# Side-chain changes in a nanobody modelled against phosphoenolpyruvate--glycerone phosphotransferase

Target, phosphoenolpyruvate--glycerone phosphotransferase (possibly one domain of it): MIGIILVSHSQKITDGTKEMIEEMTGKCDQVRIISAGGTGDGRIGTNAIMIMEAIEANKDCQNIFIFCDIGSAVLSSESAVDLIEDSELLSKVEIIDAPLVEGSFAVAVKSTVTQEKEEILSELSYL

Starting nanobody, numbered sequentially along the chain: DVQLQASGGGSVQAGGSLRLSCVASQNIFTSYAMGWYRQVPGSQRERVALIDGERTHYAGSVEGRFTISRDNAKNSIYLQMNNLKPEDSAVYYCRAAYGGSYWGQGTQVTVSS

The two are predicted to dock like this:
Amino acid sequence: MIGIILVSHSQKITDGTKEMIEEMTGKCDQVRIISAGGTGDGRIGTNAIMIMEAIEANKDCQNIFIFCDIGSAVLSSESAVDLIEDSELLSKVEIIDAPLVEGSFAVAVKSTVTQEKEEILSELSYL
Amino acid sequence: DVQLQASGGGSVQAGGSLRLSCVASQNIFTSYAMGWYRQVPGSQRERVALIDGERTHYAGSVEGRFTISRDNAKNSIYLQMNNLKPEDSAVYYCRAAYGGSYWGQGTQVTVSS
């Protein structure tokens, strides 16, 4: 199982991105898309606890890739990673330097056909 | 540079209460996730409670007994610890996280049977 966490200041952006990806991948046991944008209460912003909880709820994944839309979403995601205690879980988590929509889509689609991290992330070279 | 000063530890009998305080050297509440961790000698540091904006998160072992809160005017967070148990005995540390982490000095909590 590959986990993909979407982070943006807008929950609507991450919900919409998740919906688009899942329409293309369908029901799939190889990839899980998690919408973690916004503050959890409908406001614009990020919340490091919400991102941390998304990571921990998906510790069954072999890899977790985090995609962010702008720099302050990256900082919130870095804070969330710092809050995690489980070193095994931490070894599975990466914040990916790629565009939120295009990058997460490419990684999600590739994750339906391979579970090998290097093969999955090679899709980002075409962006 | 963020400096954190924790206080309020002490000795109490089981079933008792304590309130921990953590004061930060600068405004932390618009950007930082804040929290409390605890450590028993020989064990890893354990996350107890977190606060970021309106969102809180508790370890299962303390949920319903501990409450994290903040006071933005005092640049502080608090941990209200009720119905304390001997297994809550530890050194408690406060933490501020924003891209990296800052830690306060520990405060000892001792709960006797």
């Amino acid at each position: 199982m590959i986990g993909i966490i979407l982070v943006s200041h807008s929950q609507k952006i991450t919900d919409g991105t998740k919906e688009m990806i899942e329409e293309m991948t369908g029901k799939c046991d190889q990839v899980r898309i998690i919408s973690a944008g916004g503050t959890g209460d409908g406001r614009i912003g990020t919340n490091a606890i919400m991102i941390m909880e998304a990571i921990e709820a998906n510790k069954d994944c072999q890899n977790i890739f985090i995609f962010c839309d702008i720099g302050s979403a990256v900082l919130s995601s870095e804070s969330a990673v710092d809050l995690i205690e489980d070193s095994e879980l931490l070894s599975k988590v990466e914040i990916i330097d790629a565009p939120l929509v295009e990058g997460s889509f490419a990684v999600a689609v590739k994750s339906t056909v391979t579970q090998e991290k290097e093969e999955i992330l090679s899709e980002l070279s075409y962006l | 540079d963020v400096q954190l000063q924790a206080s309020g530890g002490g000795s109490v009998q089981a079933g008792g209460s304590l309130r921990l305080s953590c004061v930060a050297s600068q405004n932390i509440f618009t950007s930082y996730a804040m929290g409390w961790y605890r450590q028993v000698p020989g064990s890893q540091r354990e996350r107890v409670a977190l606060i970021d904006g309106e969102r809180t998160h508790y370890a299962g072992s303390v949920e319903g007994r501990f409450t994290i809160s903040r006071d933005n005017a005092k640049n502080s967070i608090y941990l209200q610890m009720n119905n304390l148990k001997p297994e809550d005995s530890a050194v408690y540390y406060c933490r501020a996280a924003y891209g990296g982490s800052y830690w306060g000095q520990g405060t000892q909590v001792t709960v006797s049977s």

All structures and outcomes here were computed, so they are predictions of binding and not measurements.

## CDR2 and its charged neighbours

The first candidate changed binder Glu54 to Thr in CDR2, and predicted binding stayed about level with the reference, the starting design. Glutamate had only grazed target Arg43, and threonine merely brushed Arg43 and Asp41. Binder Gly99 gained a backbone hydrogen bond with target Leu75, without evident benefit.

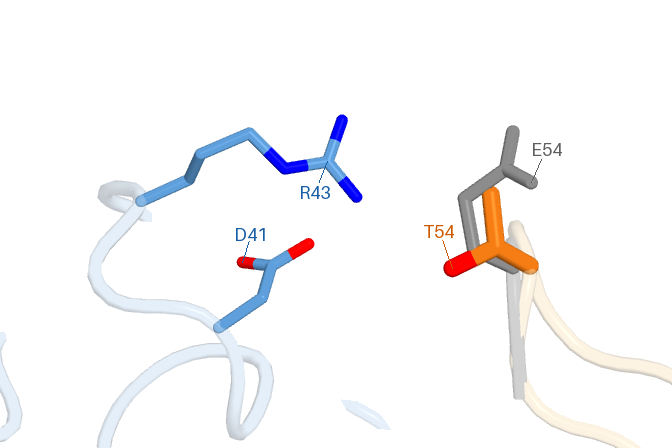
Binder Glu54 to Thr beside target Asp41 and Arg43, with the old side chain gray, the new one orange and target residues blue. Dashes in these pictures mark polar contacts in a single prediction; the description keeps to bonds found in a majority of the models.

Changing binder Arg55 to Glu, also in CDR2, was predicted to impair binding severely. Arginine had rested against target Asn47, Ile49 and Met50 and formed a salt bridge with Glu53. The variant could not be placed reliably on the target, plausibly because an acid now faced an acid.

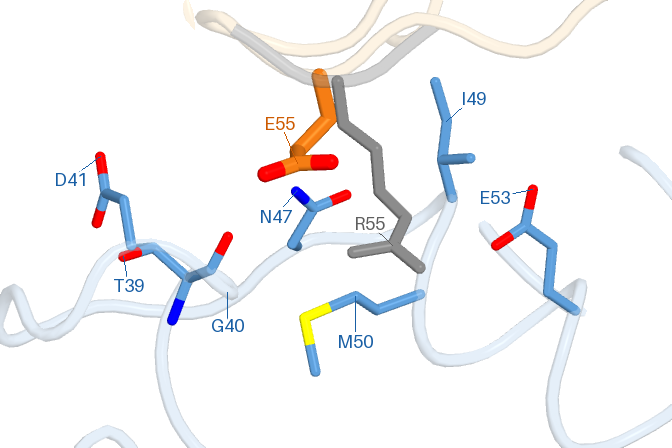
Binder Arg55 to Glu, with target Asn47, Ile49, Met50 and Glu53.

Binder Glu54 to Asp left computed binding essentially unchanged. The shorter acid lay near the like charge of target Asp41 at no clear cost, suggesting that this position contributed little.

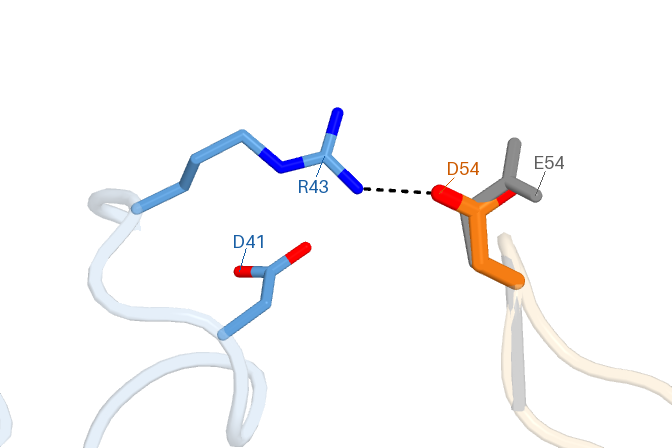
Binder Glu54 to Asp, with target Asp41 and Arg43.

A candidate combining binder Arg55 to Ile with Gly99 to Pro and Gly100 to Pro in CDR3 ranked far worse. Ile55 still met target Asn47 and Ile49, but lost Met50 and the Glu53 salt bridge. Pro99 lay against target Glu78 and lacked glycine's backbone hydrogen bond to Ser79. Position 100 lost its faint contact with target Asp82, and binder Tyr98 left target Leu75. The prolines may have constrained the loop, but neither was tested alone.

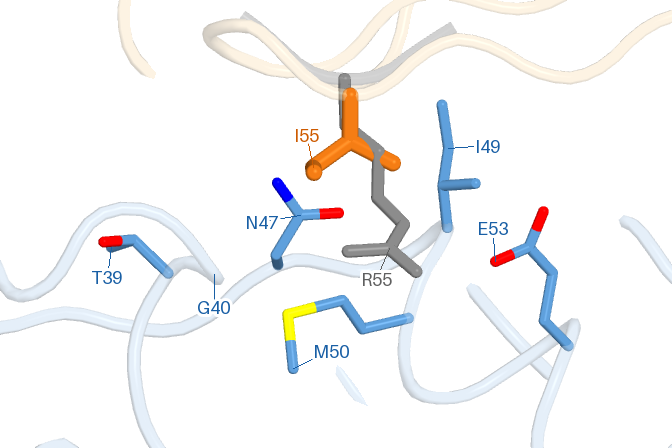
Binder Arg55 to Ile, with target Asn47, Ile49, Met50 and Glu53.

With binder Arg55 to Lys, computed binding went down. Lysine kept the salt bridge to target Glu53 and the packing against Asn47 and Ile49, but no longer lay against Met50. New bonds from binder Arg95 and Ser101 to target Asp82 did not compensate. Positive charge alone was apparently insufficient.

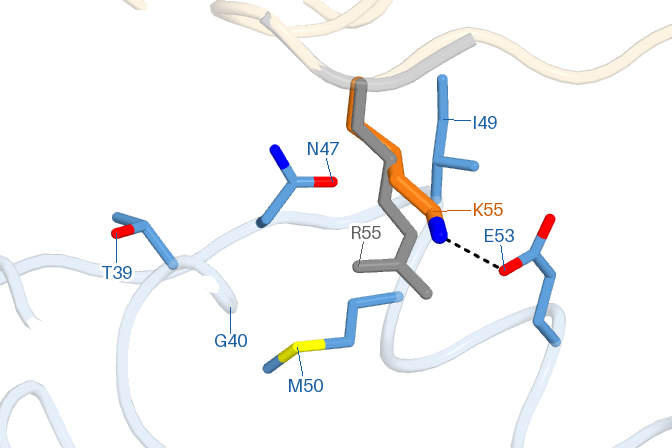
Binder Arg55 to Lys, with target Asn47, Ile49, Met50 and Glu53.

On its own, binder Arg55 to Ile was disfavored by the calculation. The contact with target Met50 and the Glu53 salt bridge again disappeared, and binder His57 stopped packing against Glu53. The loss was smaller than with the prolines included, implying that the pair had added a cost.

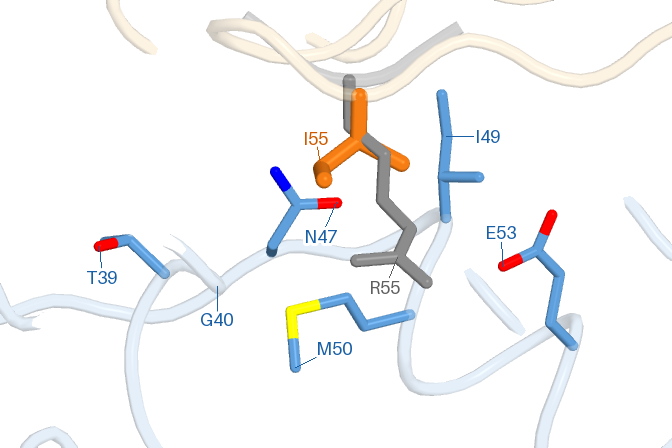
Binder Arg55 to Ile, with target Asn47, Ile49, Met50 and Glu53.

## The surface around target Ile49 and Leu83

Binder Ala97 to Leu in CDR3 was predicted to improve binding. Alanine had scarcely reached target Ser79 and Leu83, whereas leucine settled against the helical Leu83. The larger side chain probably buried more hydrophobic surface. This candidate became the reference.

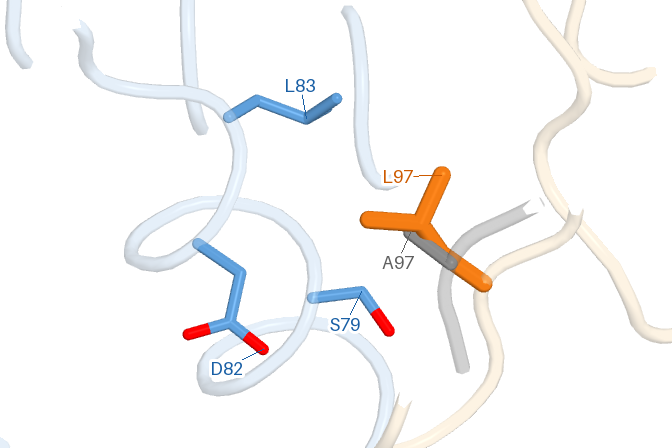
Binder Ala97 to Leu, with target Ser79, Asp82 and Leu83.

Computed binding went up with binder Asp52 to Gln in CDR2. Both residues lay against target Asn47 and Ile49, hydrogen-bonded to Asn47 through their own backbone, and bonded to the backbone of Ala48. The new contacts were in CDR3, where Arg95 formed a salt bridge with target Asp82 and Leu97 also met Ser79 and Asp82. Removing a negative charge near an acidic surface may have helped. Gln52 joined Leu97 in the reference.

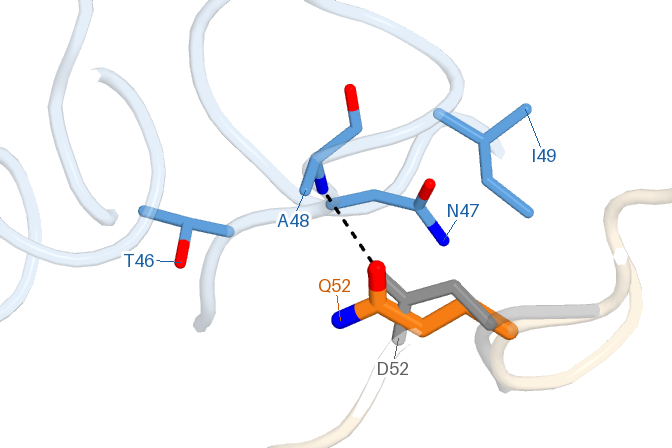
Binder Asp52 to Gln, with target Thr46, Asn47, Ala48 and Ile49.

Together, binder Leu50 to Tyr and Arg55 to Ala in CDR2 and Arg95 to Gly in CDR3 ranked far worse. No dependable complex was predicted. The changes replaced a leucine lying against target Ile49 and Leu83 and removed the arginines paired with Glu53 and Asp82, so the loss could not be assigned to any one of them.

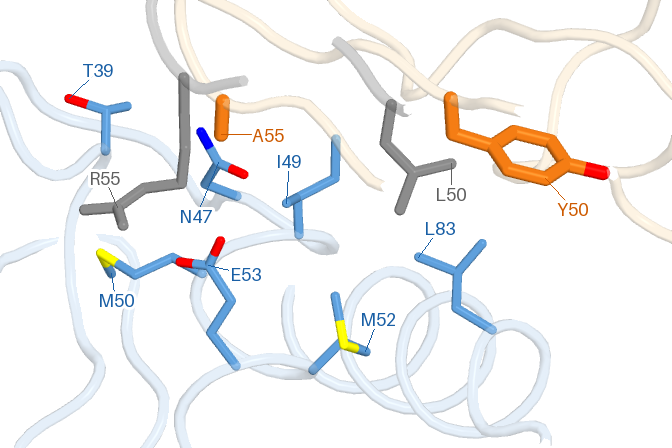
Binder Arg55 to Ala and Leu50 to Tyr, with target Ile49, Met52, Glu53 and Leu83 among the residues drawn.

Binder Leu50 to Tyr alone sent computed binding sharply down. Tyrosine still lay against target Ile49 and Leu83, and binder Gln52 and Gly99 gained hydrogen bonds to the backbones of target Thr46 and Leu75, respectively. However, binder Arg47 lost its packing with target Met52, as did binder His57 with target Glu53. The bulky ring may have shifted these neighbours away from the helix.

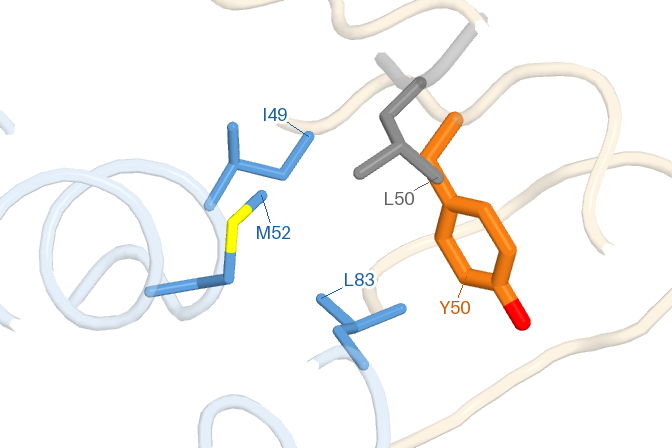
Binder Leu50 to Tyr, with target Ile49, Met52 and Leu83.

## Across the three loops

Binder Thr30 to Asn in CDR1 made no real difference to the ranking. Neither residue held a lasting contact with the target.

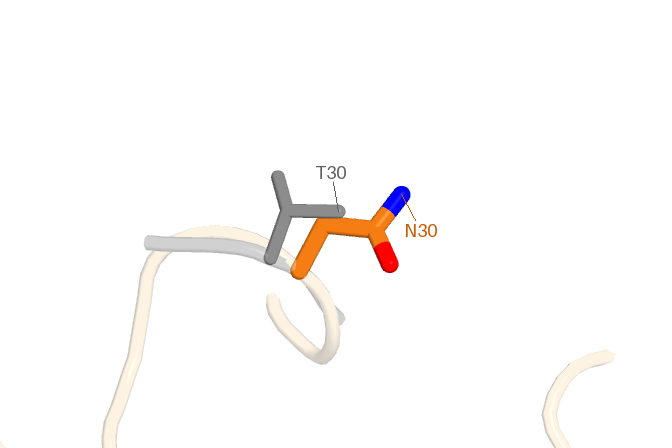
Binder Thr30 to Asn, with no target residue near enough to be drawn.

Binder Arg55 to Tyr, Thr56 to Asn and Gly99 to Asp were jointly predicted to impair binding. Tyr55 kept the packing against target Asn47, Ile49 and Met50, but met Glu53 through packing and a hydrogen bond instead of a salt bridge. Position 56 in CDR2 only skimmed Glu53 before and after, while binder His57 gained contact with target Ile49. Asp99 lost the hydrogen bond to target Ser79 and just brushed Leu75. Either lost bond could have contributed.

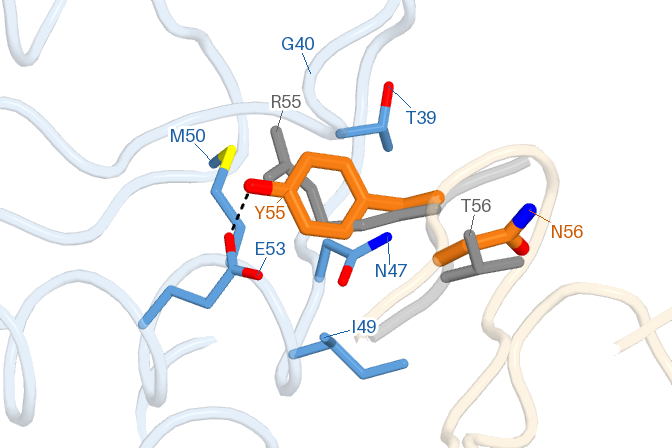
Binder Arg55 to Tyr and Thr56 to Asn, with target Asn47, Ile49, Met50 and Glu53.

The calculation favored a candidate carrying binder Ala33 to Val in CDR1, Gly53 to Asp in CDR2 and Tyr98 to Arg in CDR3. Valine sat against target Ile49 and Leu83, which alanine had hardly reached. Asp53 grazed target Asn47, where glycine had made no steady contact. Arg98 gave up tyrosine's packing against target Leu75, touching it and Ser79 only lightly. Fuller hydrophobic contact was a plausible explanation, but no change was isolated. All three were carried into the reference.

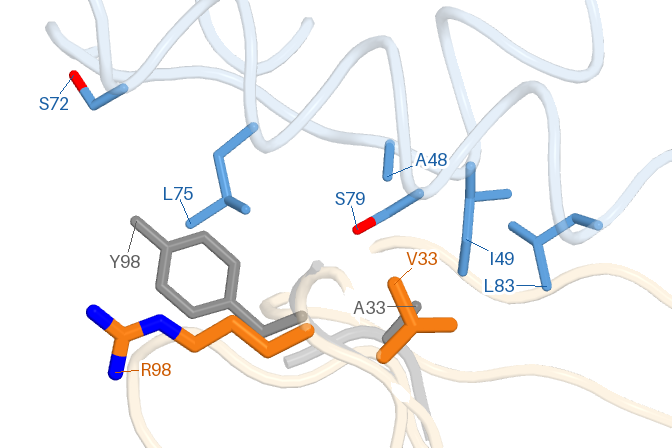
Binder Ala33 to Val and Tyr98 to Arg, with target Ile49, Leu75, Ser79 and Leu83.

Binder Arg55 to Ser ranked worse than this reference. Serine hydrogen-bonded to target Asn47 and still met Ile49, but appeared too short to reach Met50 or Glu53.

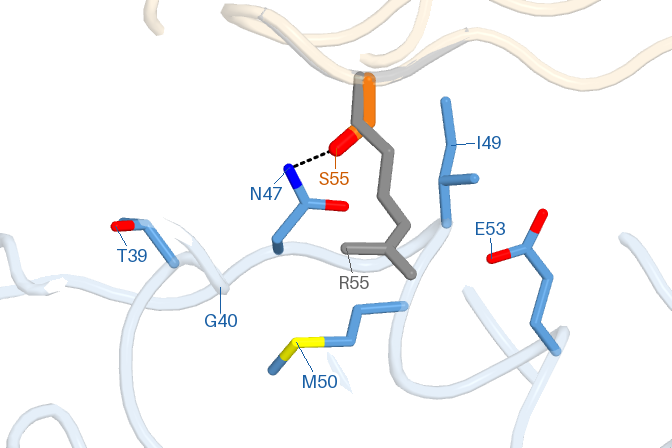
Binder Arg55 to Ser, with target Asn47, Ile49, Met50 and Glu53.

Computed binding fell steeply when binder Gln52 to Leu, Arg55 to Gln and Leu97 to Trp were combined. The binding arrangement was too uncertain to interpret. In principle, Leu52 could not form a side-chain hydrogen bond to target Ala48, Gln55 lacked the charge to pair with Glu53, and Trp97 might crowd Ser79, Asp82 and Leu83. Their separate effects remained unknown.

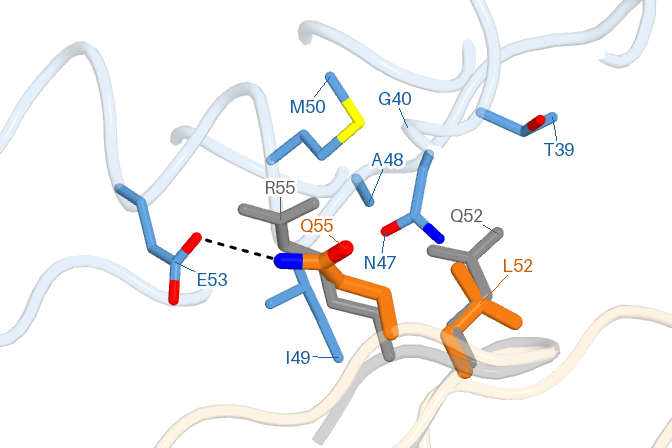
Binder Arg55 to Gln and Gln52 to Leu, with target Asn47, Ala48, Ile49, Met50 and Glu53.

## Contacts with target Leu75 and Leu83

The calculation was largely indifferent to binder Gly99 to Glu. The backbone hydrogen bond to target Ser79 gave way to packing against Leu75, perhaps an even trade. The reference kept glycine.

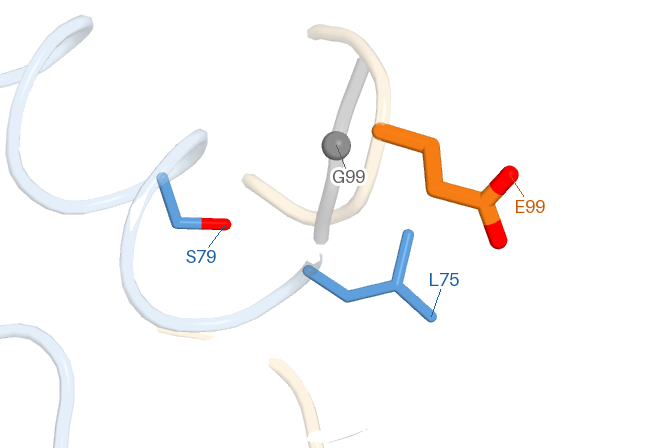
Binder Gly99 to Glu, with target Leu75 and Ser79.

Binder Leu50 to Val ranked about the same as the reference and was not adopted. Leucine had touched target Ile49, Met52 and Leu83, whereas valine reached only Ile49, and binder Arg47 lost its packing against target Glu85. The contacts did not explain why these losses cost so little.

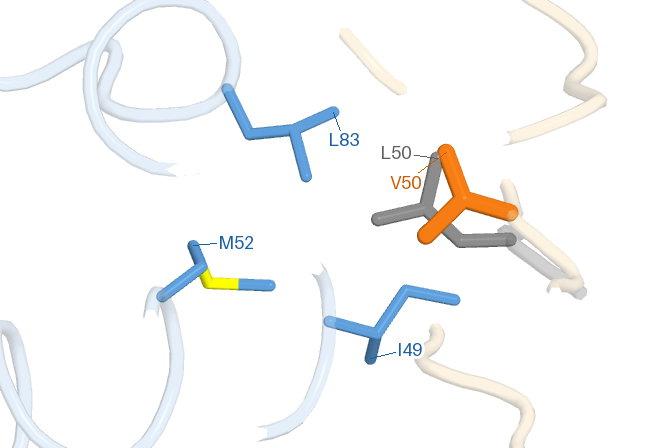
Binder Leu50 to Val, with target Ile49, Met52 and Leu83.

## The interface as a whole

The best design carried binder Ala33 to Val, Asp52 to Gln, Gly53 to Asp, Ala97 to Leu and Tyr98 to Arg. It ranked far better than the start, and its interface was predicted with confidence.

Final sequence: DVQLQASGGGSVQAGGSLRLSCVASQNIFTSYVMGWYRQVPGSQRERVALIQDERTHYAGSVEGRFTISRDNAKNSIYLQMNNLKPEDSAVYYCRALRGGSYWGQGTQVTVSS

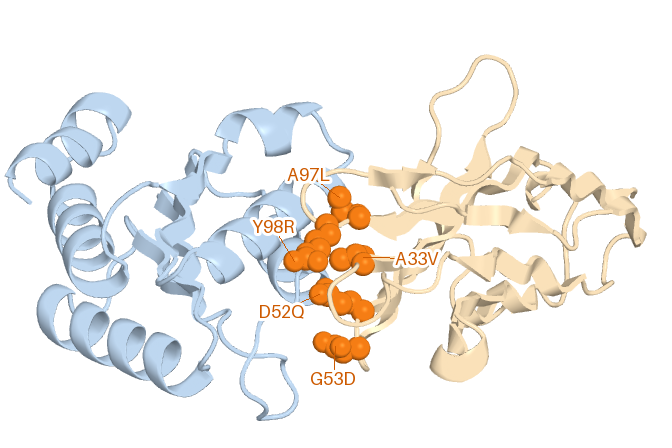
The final complex, with the target pale blue, the binder pale orange and side chains that differ from the start as orange spheres.

The predictions favored moderately sized aliphatic side chains over the target's hydrophobic Ile49, Met52 and Leu83. Leucine was preferred to alanine at binder position 97, and leucine or valine suited position 50. Val33 also covered this patch, although it was favored only as part of a group.

Around the patch, the favored design matched target acids with basic or polar binder residues: Arg55 and His57 at Glu53, Arg95 at Asp82, and framework Arg47 at Glu56. Arg55 had the strongest support, probably because it combined a salt bridge with packing that extended to target Met50. Binder Arg47 and His57 were never varied, and Arg95 never alone. At binder position 52, neutral glutamine was preferred to aspartate and kept the hydrogen bonds to target Asn47 and Ala48.

The predictions argued against replacing binder Arg55, especially with glutamate, and against tyrosine at position 50 or paired prolines at 99 and 100. The changes tried at binder positions 30 and 54, and glutamate at 99, were tolerated but offered no predicted gain.